# Design review: a nanobody against a DUF3237 protein

The surface covered by this nanobody was mostly β-strand, with exposed hydrophobic side chains bordered by polar residues and loops. It belongs to a DUF3237 domain-containing protein from Actinomycetota. All structures and binding outcomes here were computed, and none was measured.

Target sequence: MPTLTSLCTIVVTLDFTPIGKVGTGLRIDVPFSGVATSSHWDGERPVEGVDYVTIDGNGIQQLDIRGRIGTGKEVVSYRAVGRGNEAGPMELLVFETANEELAHLNSTIAVAVGSVDGNQLTLDVSAVER

Starting nanobody: DVQLVESGGGLVQPGGSLRLSCAASGFTDDYPLMGWFRQAPGKEREFIGAIFTDTGATYYADSEQGRFTISRDNSKNTLYLQMNSLRPEDTAVYYCAKGNQYTVFIQSESVYDYWGQGTLVTVSS

Computed backbone of the complex, before any changes:
Amino acid sequence: MPTLTSLCTIVVTLDFTPIGKVGTGLRIDVPFSGVATSSHWDGERPVEGVDYVTIDGNGIQQLDIRGRIGTGKEVVSYRAVGRGNEAGPMELLVFETANEELAHLNSTIAVAVGSVDGNQLTLDVSAVER
Amino acid sequence: DVQLVESGGGLVQPGGSLRLSCAASGFTDDYPLMGWFRQAPGKEREFIGAIFTDTGATYYADSEQGRFTISRDNSKNTLYLQMNSLRPEDTAVYYCAKGNQYTVFIQSESVYDYWGQGTLVTVSS
């Protein structure tokens, strides 16, 4: 059985840009910005990105995310896919970084559960470990 | 004054069709989210569907199964709900609502700040 180890907490503010009804459903882009905290670094690191959401015919938010944590030489890029509803998202994440101290993230798969309060999302991210 | 006024409700037989209207007036903001809700006797108010009036994008609750269509008349600032293949369980008071922001949480009543008084639809033989 895989185990989950806390990786970071992401707190972001969501913005919404409707794209419109397309073949796959209702498309809405959700730019976000905020901070991440973790036992892997001191203090807060900035988070920015966009969730390219499709609300499908069953009312499920299909999530497609590109984000960054940190800046400069400490930057980590990530991609996520997931499912969301009115209570918040659930996501699967993969990472890319050139930072040597965070290089273990390049082979890490993570999962996250989020909760939404207004336009604020809090996302608890855990690494999947053997 | 900001107002939403629904009309077009009434008695209709099962299998029939009805078009509801929502006249919107007094709005000065650019937030384009509008929705339709209904409340059957003794039940919670439920989401039917929504439109972003600037793009025309529409979304419908799964329970409607393609029977309802939301549209608007840009020249008259009017939102419509076309209801087809009506069933007795569609009997409810139907409400038009307007939101104050763009959001993916379009089914939550909390994102709609303005509500009409409702129009009654009765589906009975």

Numbering runs sequentially along each chain, without an antibody scheme. Residues belong to the binder unless marked as the target's.

At the start, Phe52, Ala57 and Tyr59 of CDR2 met the target, alongside Tyr102 through Phe105 of CDR3 and framework Asp62. Each variant was built on and compared with the best design so far, called the parent sequence.

## 1. T58I + Y102F + I106Q

Tyr102 rested on target Phe16 and Pro18, while Thr58 and Ile106 only grazed the surface. Predicted affinity worsened. No reliable pose emerged, so contacts could not explain the loss.

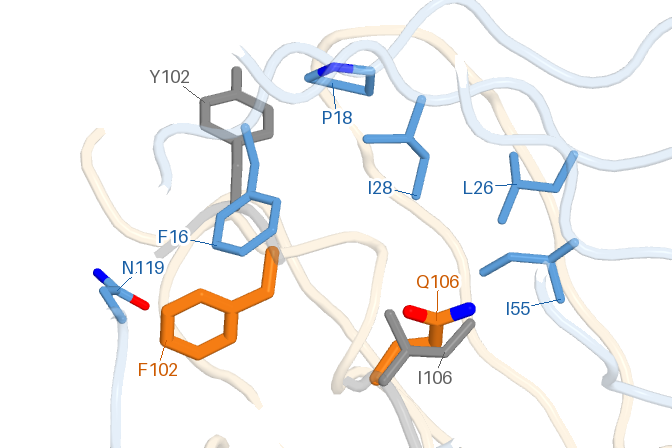
Y102F + I106Q laid onto the parent's pose near target Phe16, Pro18 and Ile55, with old side chains gray, new ones orange and target residues blue. Only one of the repeated predictions is pictured each time, with dashes for its possible hydrogen bonds; a bond that most other predictions lack is treated as absent in the text.

## 2. Q101R + Y102N + T103S + F105Y

Gln101 had no steady partner, Tyr102 and Thr103 shared target Phe16, and Phe105 met target Glu86 and Val116. The variant's modelled affinity came out behind the parent sequence's. Its placement was uncertain, and no single change could be blamed.

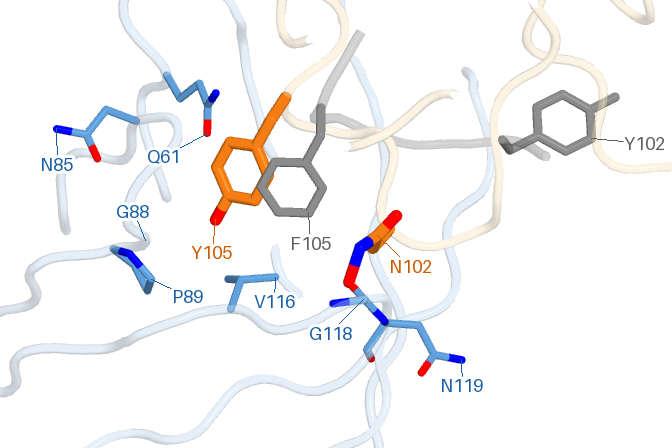
F105Y + Y102N with target Gln61, Asn85 and Val116.

## 3. Y59S + V104S + F105V

Tyr59 covered target Leu26, Ile55 and Gly59; Val104 sat among target Phe16, Ile28, Val53 and Gln61; Phe105 touched target Glu86 and Val116. These changes were predicted to disfavor binding. No dependable pose formed, perhaps because the smaller side chains offered too little hydrophobic surface.

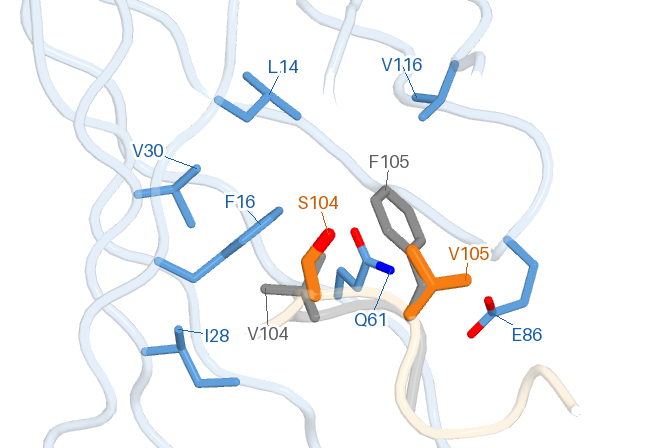
V104S + F105V overlaid on the parent's pose, with target Phe16, Ile28 and Val116.

## 4. T55A + T58Y + I106Y

All the old contacts were faint: Thr55 with target Pro18, Thr58 with target Lys21 and Leu26, and Ile106 with target Leu26, Ile55 and Glu86. The computed effect on binding was strongly favorable, and this became the parent sequence.

Tyr106 lay against target Ile55, Ala55 skimmed the surface, and Tyr58 had no steady contact. Phe52 moved from target Pro18 and Ile28 to target Leu26. The Gly56 backbone gained a hydrogen bond to target Lys21, and Tyr59 one to the backbone of target Ile55. Covering that isoleucine with a ring plausibly helped, though the CDR2 rearrangement may have mattered too.

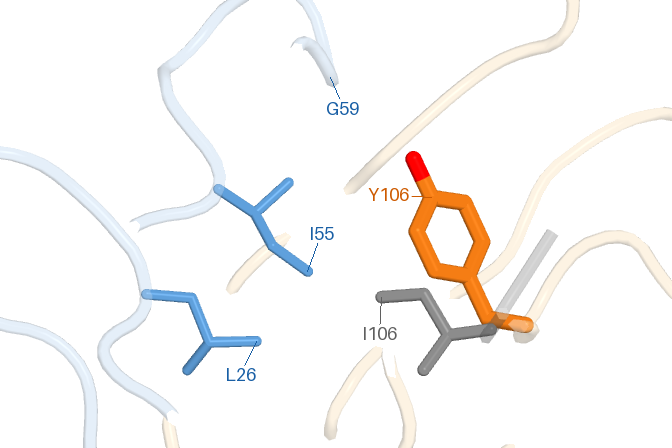
I106Y with target Leu26, Ile55 and Gly59.

## 5. F52A + Q101W + V104S

Phe52 leaned on target Leu26, and Gln101 brushed target Phe16. Val104 contacted target Phe16, Val53, Ile55 and Gln61, its backbone hydrogen-bonding to the last. The predictions made this set a loser for binding by a wide margin. The pose was unresolved; stripping nonpolar bulk from positions 52 and 104 was a plausible cause.

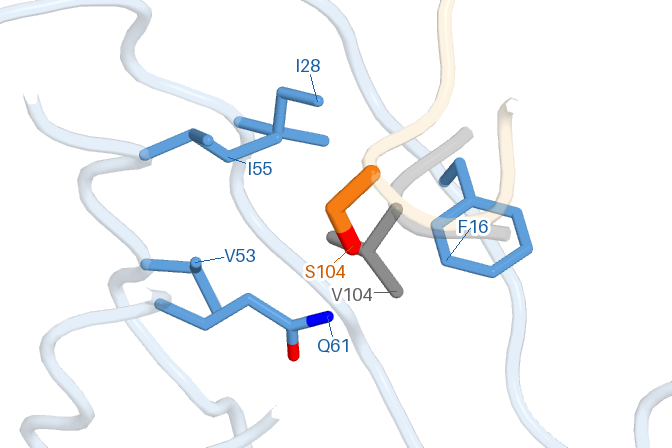
V104S laid onto the parent's pose among target Phe16, Val53 and Ile55.

## 6. G56R + Y59H + Q107Y

The Gly56 backbone bonded to target Lys21, Tyr59 covered target Leu26, Ile55 and Gly59, and Gln107 touched target Glu86. For predicted binding, the combination was severely detrimental. It could not be placed reliably. Histidine may have covered the hydrophobic patch poorly, or arginine may have been repelled by the lysine.

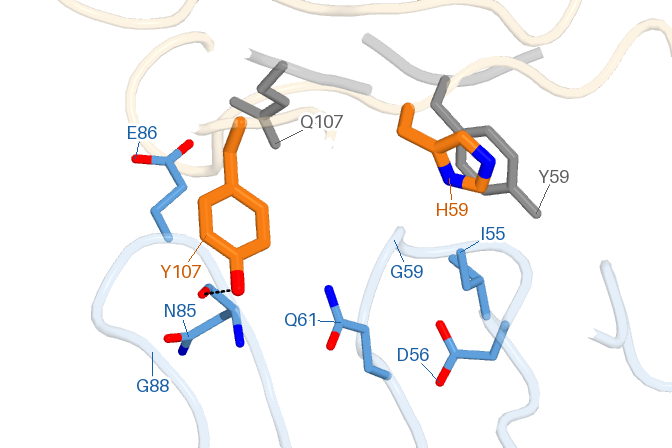
Y59H + Q107Y with target Ile55, Gly59 and Glu86.

## 7. T103V + V104W + Q107R

Thr103 touched target Phe16, Val104 occupied the neighboring hydrophobic patch, and Gln107 met target Glu86. Expected affinity worsened sharply. No trustworthy pose remained to inspect, but tryptophan may have been too large for the valine's site.

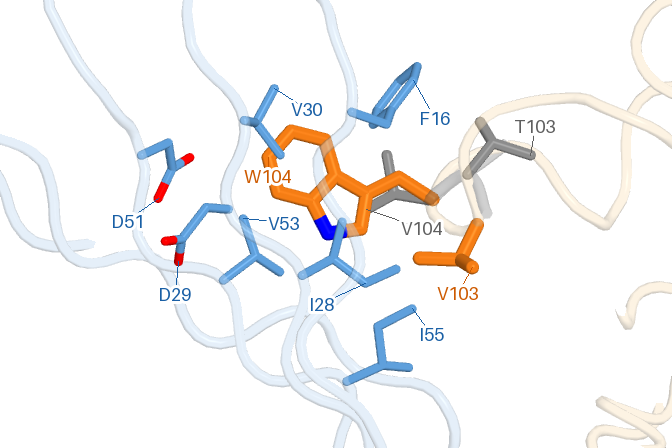
V104W + T103V overlaid on the parent's pose, with target Phe16, Ile28 and Val53.

## 8. F52Y + A55I + V104G

Phe52 rested on target Leu26, Ala55 grazed target Lys21 and Leu26, and Val104 lay among target Phe16, Val53 and Ile55. Computed affinity came out far behind the parent sequence's, with no settled pose. Glycine removes the side chain and loosens the backbone, either of which could have hurt.

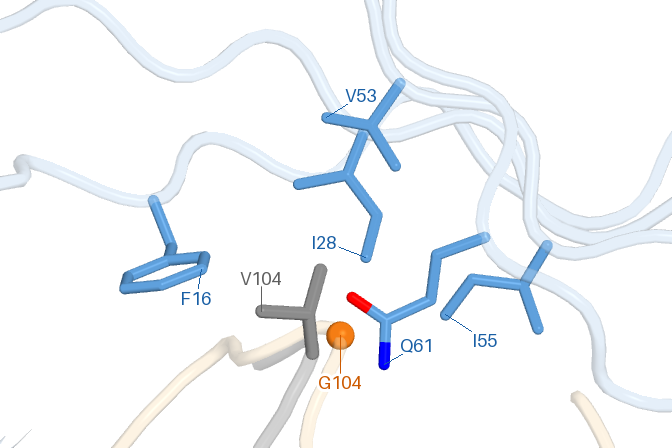
V104G with target Phe16, Val53, Ile55 and Gln61.

## 9. T103S + F105I + Y106W

Thr103 met target Phe16, Phe105 spanned target Leu14, Phe16 and Val116, and Tyr106 covered target Ile55. Applied to the parent sequence, these changes heavily disfavored modelled binding. The geometry was uncertain, though branched isoleucine and bulkier tryptophan may have fitted poorly where single rings had lain.

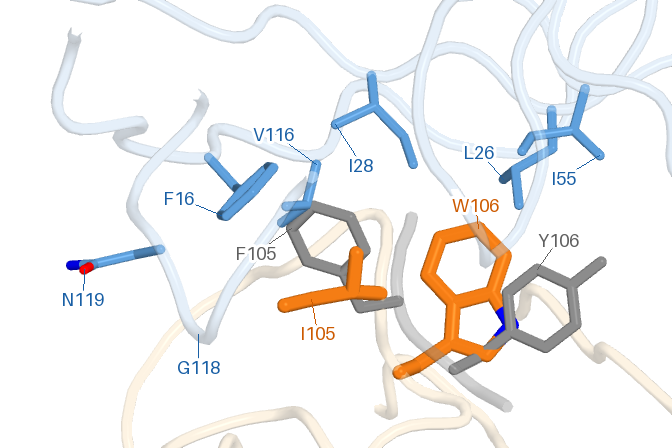
F105I + Y106W with target Phe16, Ile55 and Val116.

## 10. Y58T + Y102N + V104I + F105Y

Tyr58 had no steady partner, and Tyr102 touched target Pro18, Leu26 and Ile28. Val104 and Phe105 shared target Phe16, reaching target Val53 and Val116 respectively. The predicted effect on binding was favorable, and all these changes were carried forward.

Ile104 added target Ile28 and Val30 while keeping its backbone bond to target Gln61. Tyr105 extended to target Asn85 and Glu86, and Asn102 retained only target Pro18. Isoleucine's extra carbon probably filled the hydrophobic patch better, while tyrosine may have suited the polar rim. The return to Thr58 suggested that tyrosine had been dispensable there.

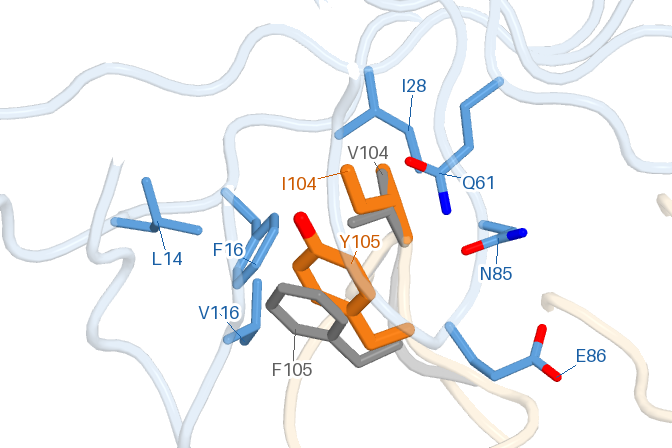
V104I + F105Y with target Phe16, Ile28, Asn85 and Glu86.

## 11. T53W + T103S + Q107R

Thr53 lacked a steady contact, Thr103 touched target Phe16, and Gln107 now only brushed target Glu86. On predicted binding this set was a winner, and it became the parent sequence.

Arg107 settled against target Glu86, Ser103 kept target Phe16, and Phe52 gained target Ile28 and Ile55. Opposite charges may have helped at 107, although no salt bridge appeared. Trp53 found no steady partner, so any contribution was presumably indirect. T103S and Q107R had both appeared in losing variants, a reminder that a failed combination does not condemn each change.

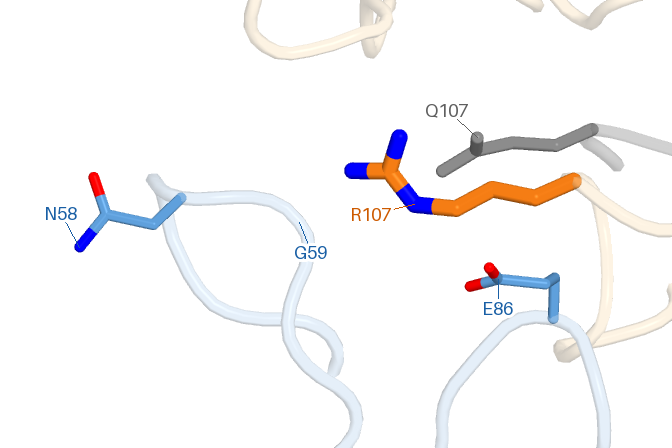
Q107R with target Asn58, Gly59 and Glu86.

## 12. F52P + Y59F + R107Y

Phe52 and Tyr59 shared target Leu26 and Ile55, and Arg107 met target Glu86. As far as modelled binding went, the changes were detrimental. Pro52 lost steady contact, although Trp53 moved onto target Phe16, Pro18 and Ile28. Phe59 kept the tyrosine's contacts, and Tyr107 hydrogen-bonded to the backbone of target Asn85. Losing the ring at 52 or the charge at 107 probably outweighed the gains.

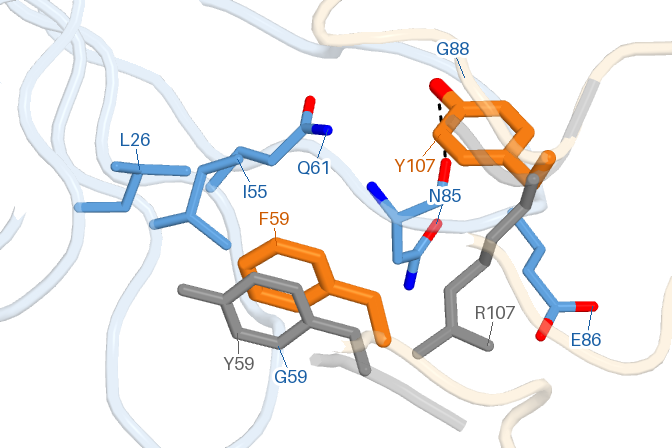
Y59F + R107Y with target Leu26, Ile55, Asn85 and Glu86.

## 13. A57Q + S103L + R107Y

Ala57 skimmed target Lys21 and Leu26, Ser103 touched target Phe16, and Arg107 lay against target Glu86. Predicted affinity fell steeply. New hydrogen bonds joined Gln57 to target Lys21 and Tyr107 to target Gln61 and Asn85. However, Phe52, Asn102 and Ile104 lost packing, and binder Asp62 approached target Glu86. Pairing those acids while removing the arginine may have been costly.

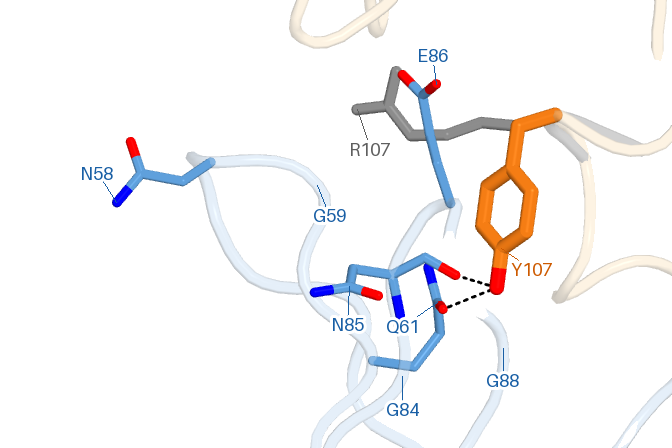
R107Y with target Gln61, Asn85 and Glu86.

## 14. A55S + I104Y + R107N

Ala55 grazed target Lys21 and Leu26, Ile104 sat among target Phe16, Ile28, Val53, Ile55 and Gln61, and Arg107 met target Glu86. Expected affinity trailed far behind the parent sequence's. Tyr104 reached target Leu63 and hydrogen-bonded to target Asp51, but gave up target Phe16, Ile55 and the backbone bond to Gln61. The long ring probably displaced the loop, while Asn107 touched target Glu86 without a complementary charge.

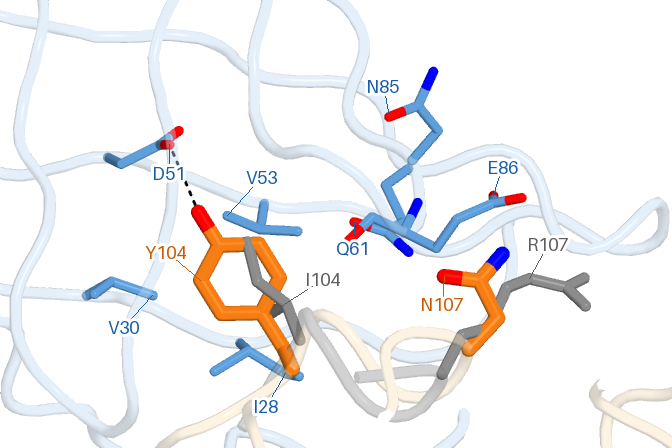
I104Y + R107N with target Ile28, Asp51, Val53 and Glu86.

## 15. A57L + Y105G + S110Y

Ala57 made only glancing contact, and Tyr105 covered target Leu14, Gly88, Pro89 and Val116. Ser110 touched target Asp117 and hydrogen-bonded to the backbone of target Gly118. The changes were computed to disfavor binding greatly. No credible pose survived, perhaps because glycine vacated the ring's site and tyrosine crowded the serine's.

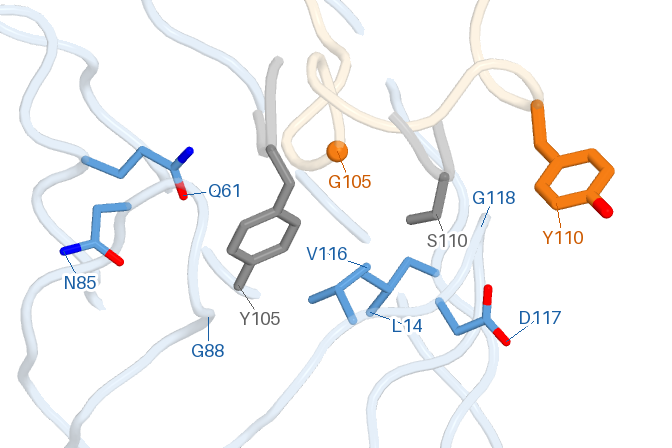
Y105G + S110Y with target Leu14, Val116, Asp117 and Gly118.

## 16. I104V + Y106F + R107L + S110K

Ile104 and Tyr106 shared target Ile55, with the tyrosine also hydrogen-bonding to the backbone of target Gly59. Arg107 met target Glu86, and Ser110 held target Asp117 and Gly118. The modelled effect on binding was very unfavorable. The pose shifted: Val104 lost target Val53 and Ile55, Phe106 lacked the hydrogen bond, Leu107 moved to target Gly59, and Lys110 disengaged. The lost polar contacts may have kept the hydrophobic ones aligned.

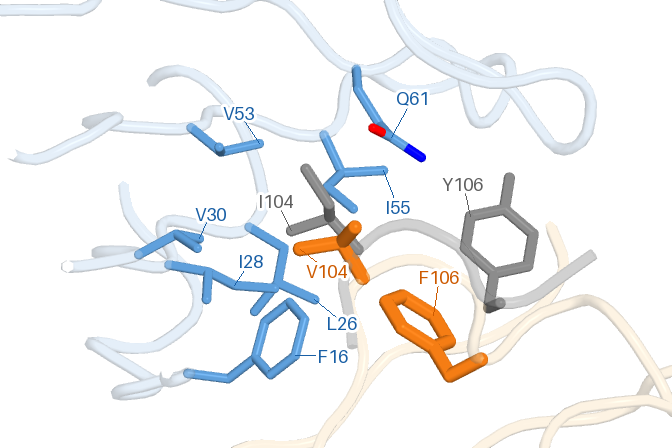
I104V + Y106F with target Phe16, Leu26, Ile28 and Ile55.

## 17. A55I + Q101R + E109P + S110K

Ala55 brushed target Lys21 and Leu26, Gln101 touched target Phe16, Glu109 had no steady partner, and Ser110 bonded to target Gly118. This set was a heavy loser for predicted binding. Arg101 formed a salt bridge with target Asp15, but Lys110 merely grazed target Asp117. Losing the serine's hydrogen bonds likely hurt, and proline may have distorted the loop.

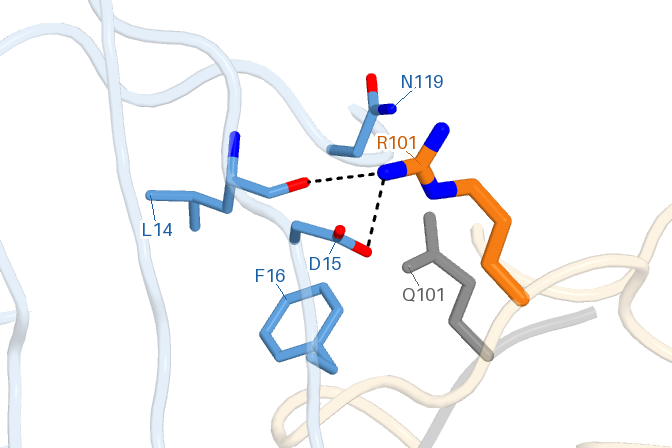
Q101R with target Leu14, Asp15 and Phe16.

## The resulting design and what the target favors

Variant 11 was the best overall, with predicted binding far better than the starting nanobody's. It carried T53W + T55A + Y102N + T103S + V104I + F105Y + I106Y + Q107R.

Final sequence: DVQLVESGGGLVQPGGSLRLSCAASGFTDDYPLMGWFRQAPGKEREFIGAIFWDAGATYYADSEQGRFTISRDNSKNTLYLQMNSLRPEDTAVYYCAKGNQNSIYYRSESVYDYWGQGTLVTVSS

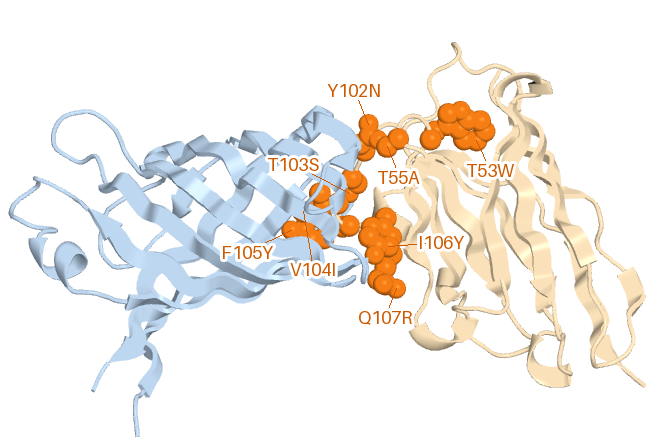
The final complex, with the target pale blue, the binder pale orange and side chains that differ from the start as orange spheres.

Because changes always came in groups, preferences at single positions remain inferences. The predictions favored a medium-sized aliphatic residue at binder position 104, ideally isoleucine, seated among target Phe16, Ile28, Val53 and Ile55 with its backbone bonded to target Gln61. Around it they favored aromatic rings: Phe52 and Tyr59 over target Leu26 and Ile55, Tyr106 beside target Ile55 and Gly59, and Tyr105 against target Leu14 and Val116. At the edges they preferred a small residue at 103, arginine at 107 beside target Glu86, and serine at 110 against the backbone of target Gly118.

The predictions argued against tiny, polar or aromatic residues at 104, removing the rings at 52, 59 or 105, and enlarging Ser110. New hydrogen bonds or a salt bridge did not rescue variants that gave up established contacts.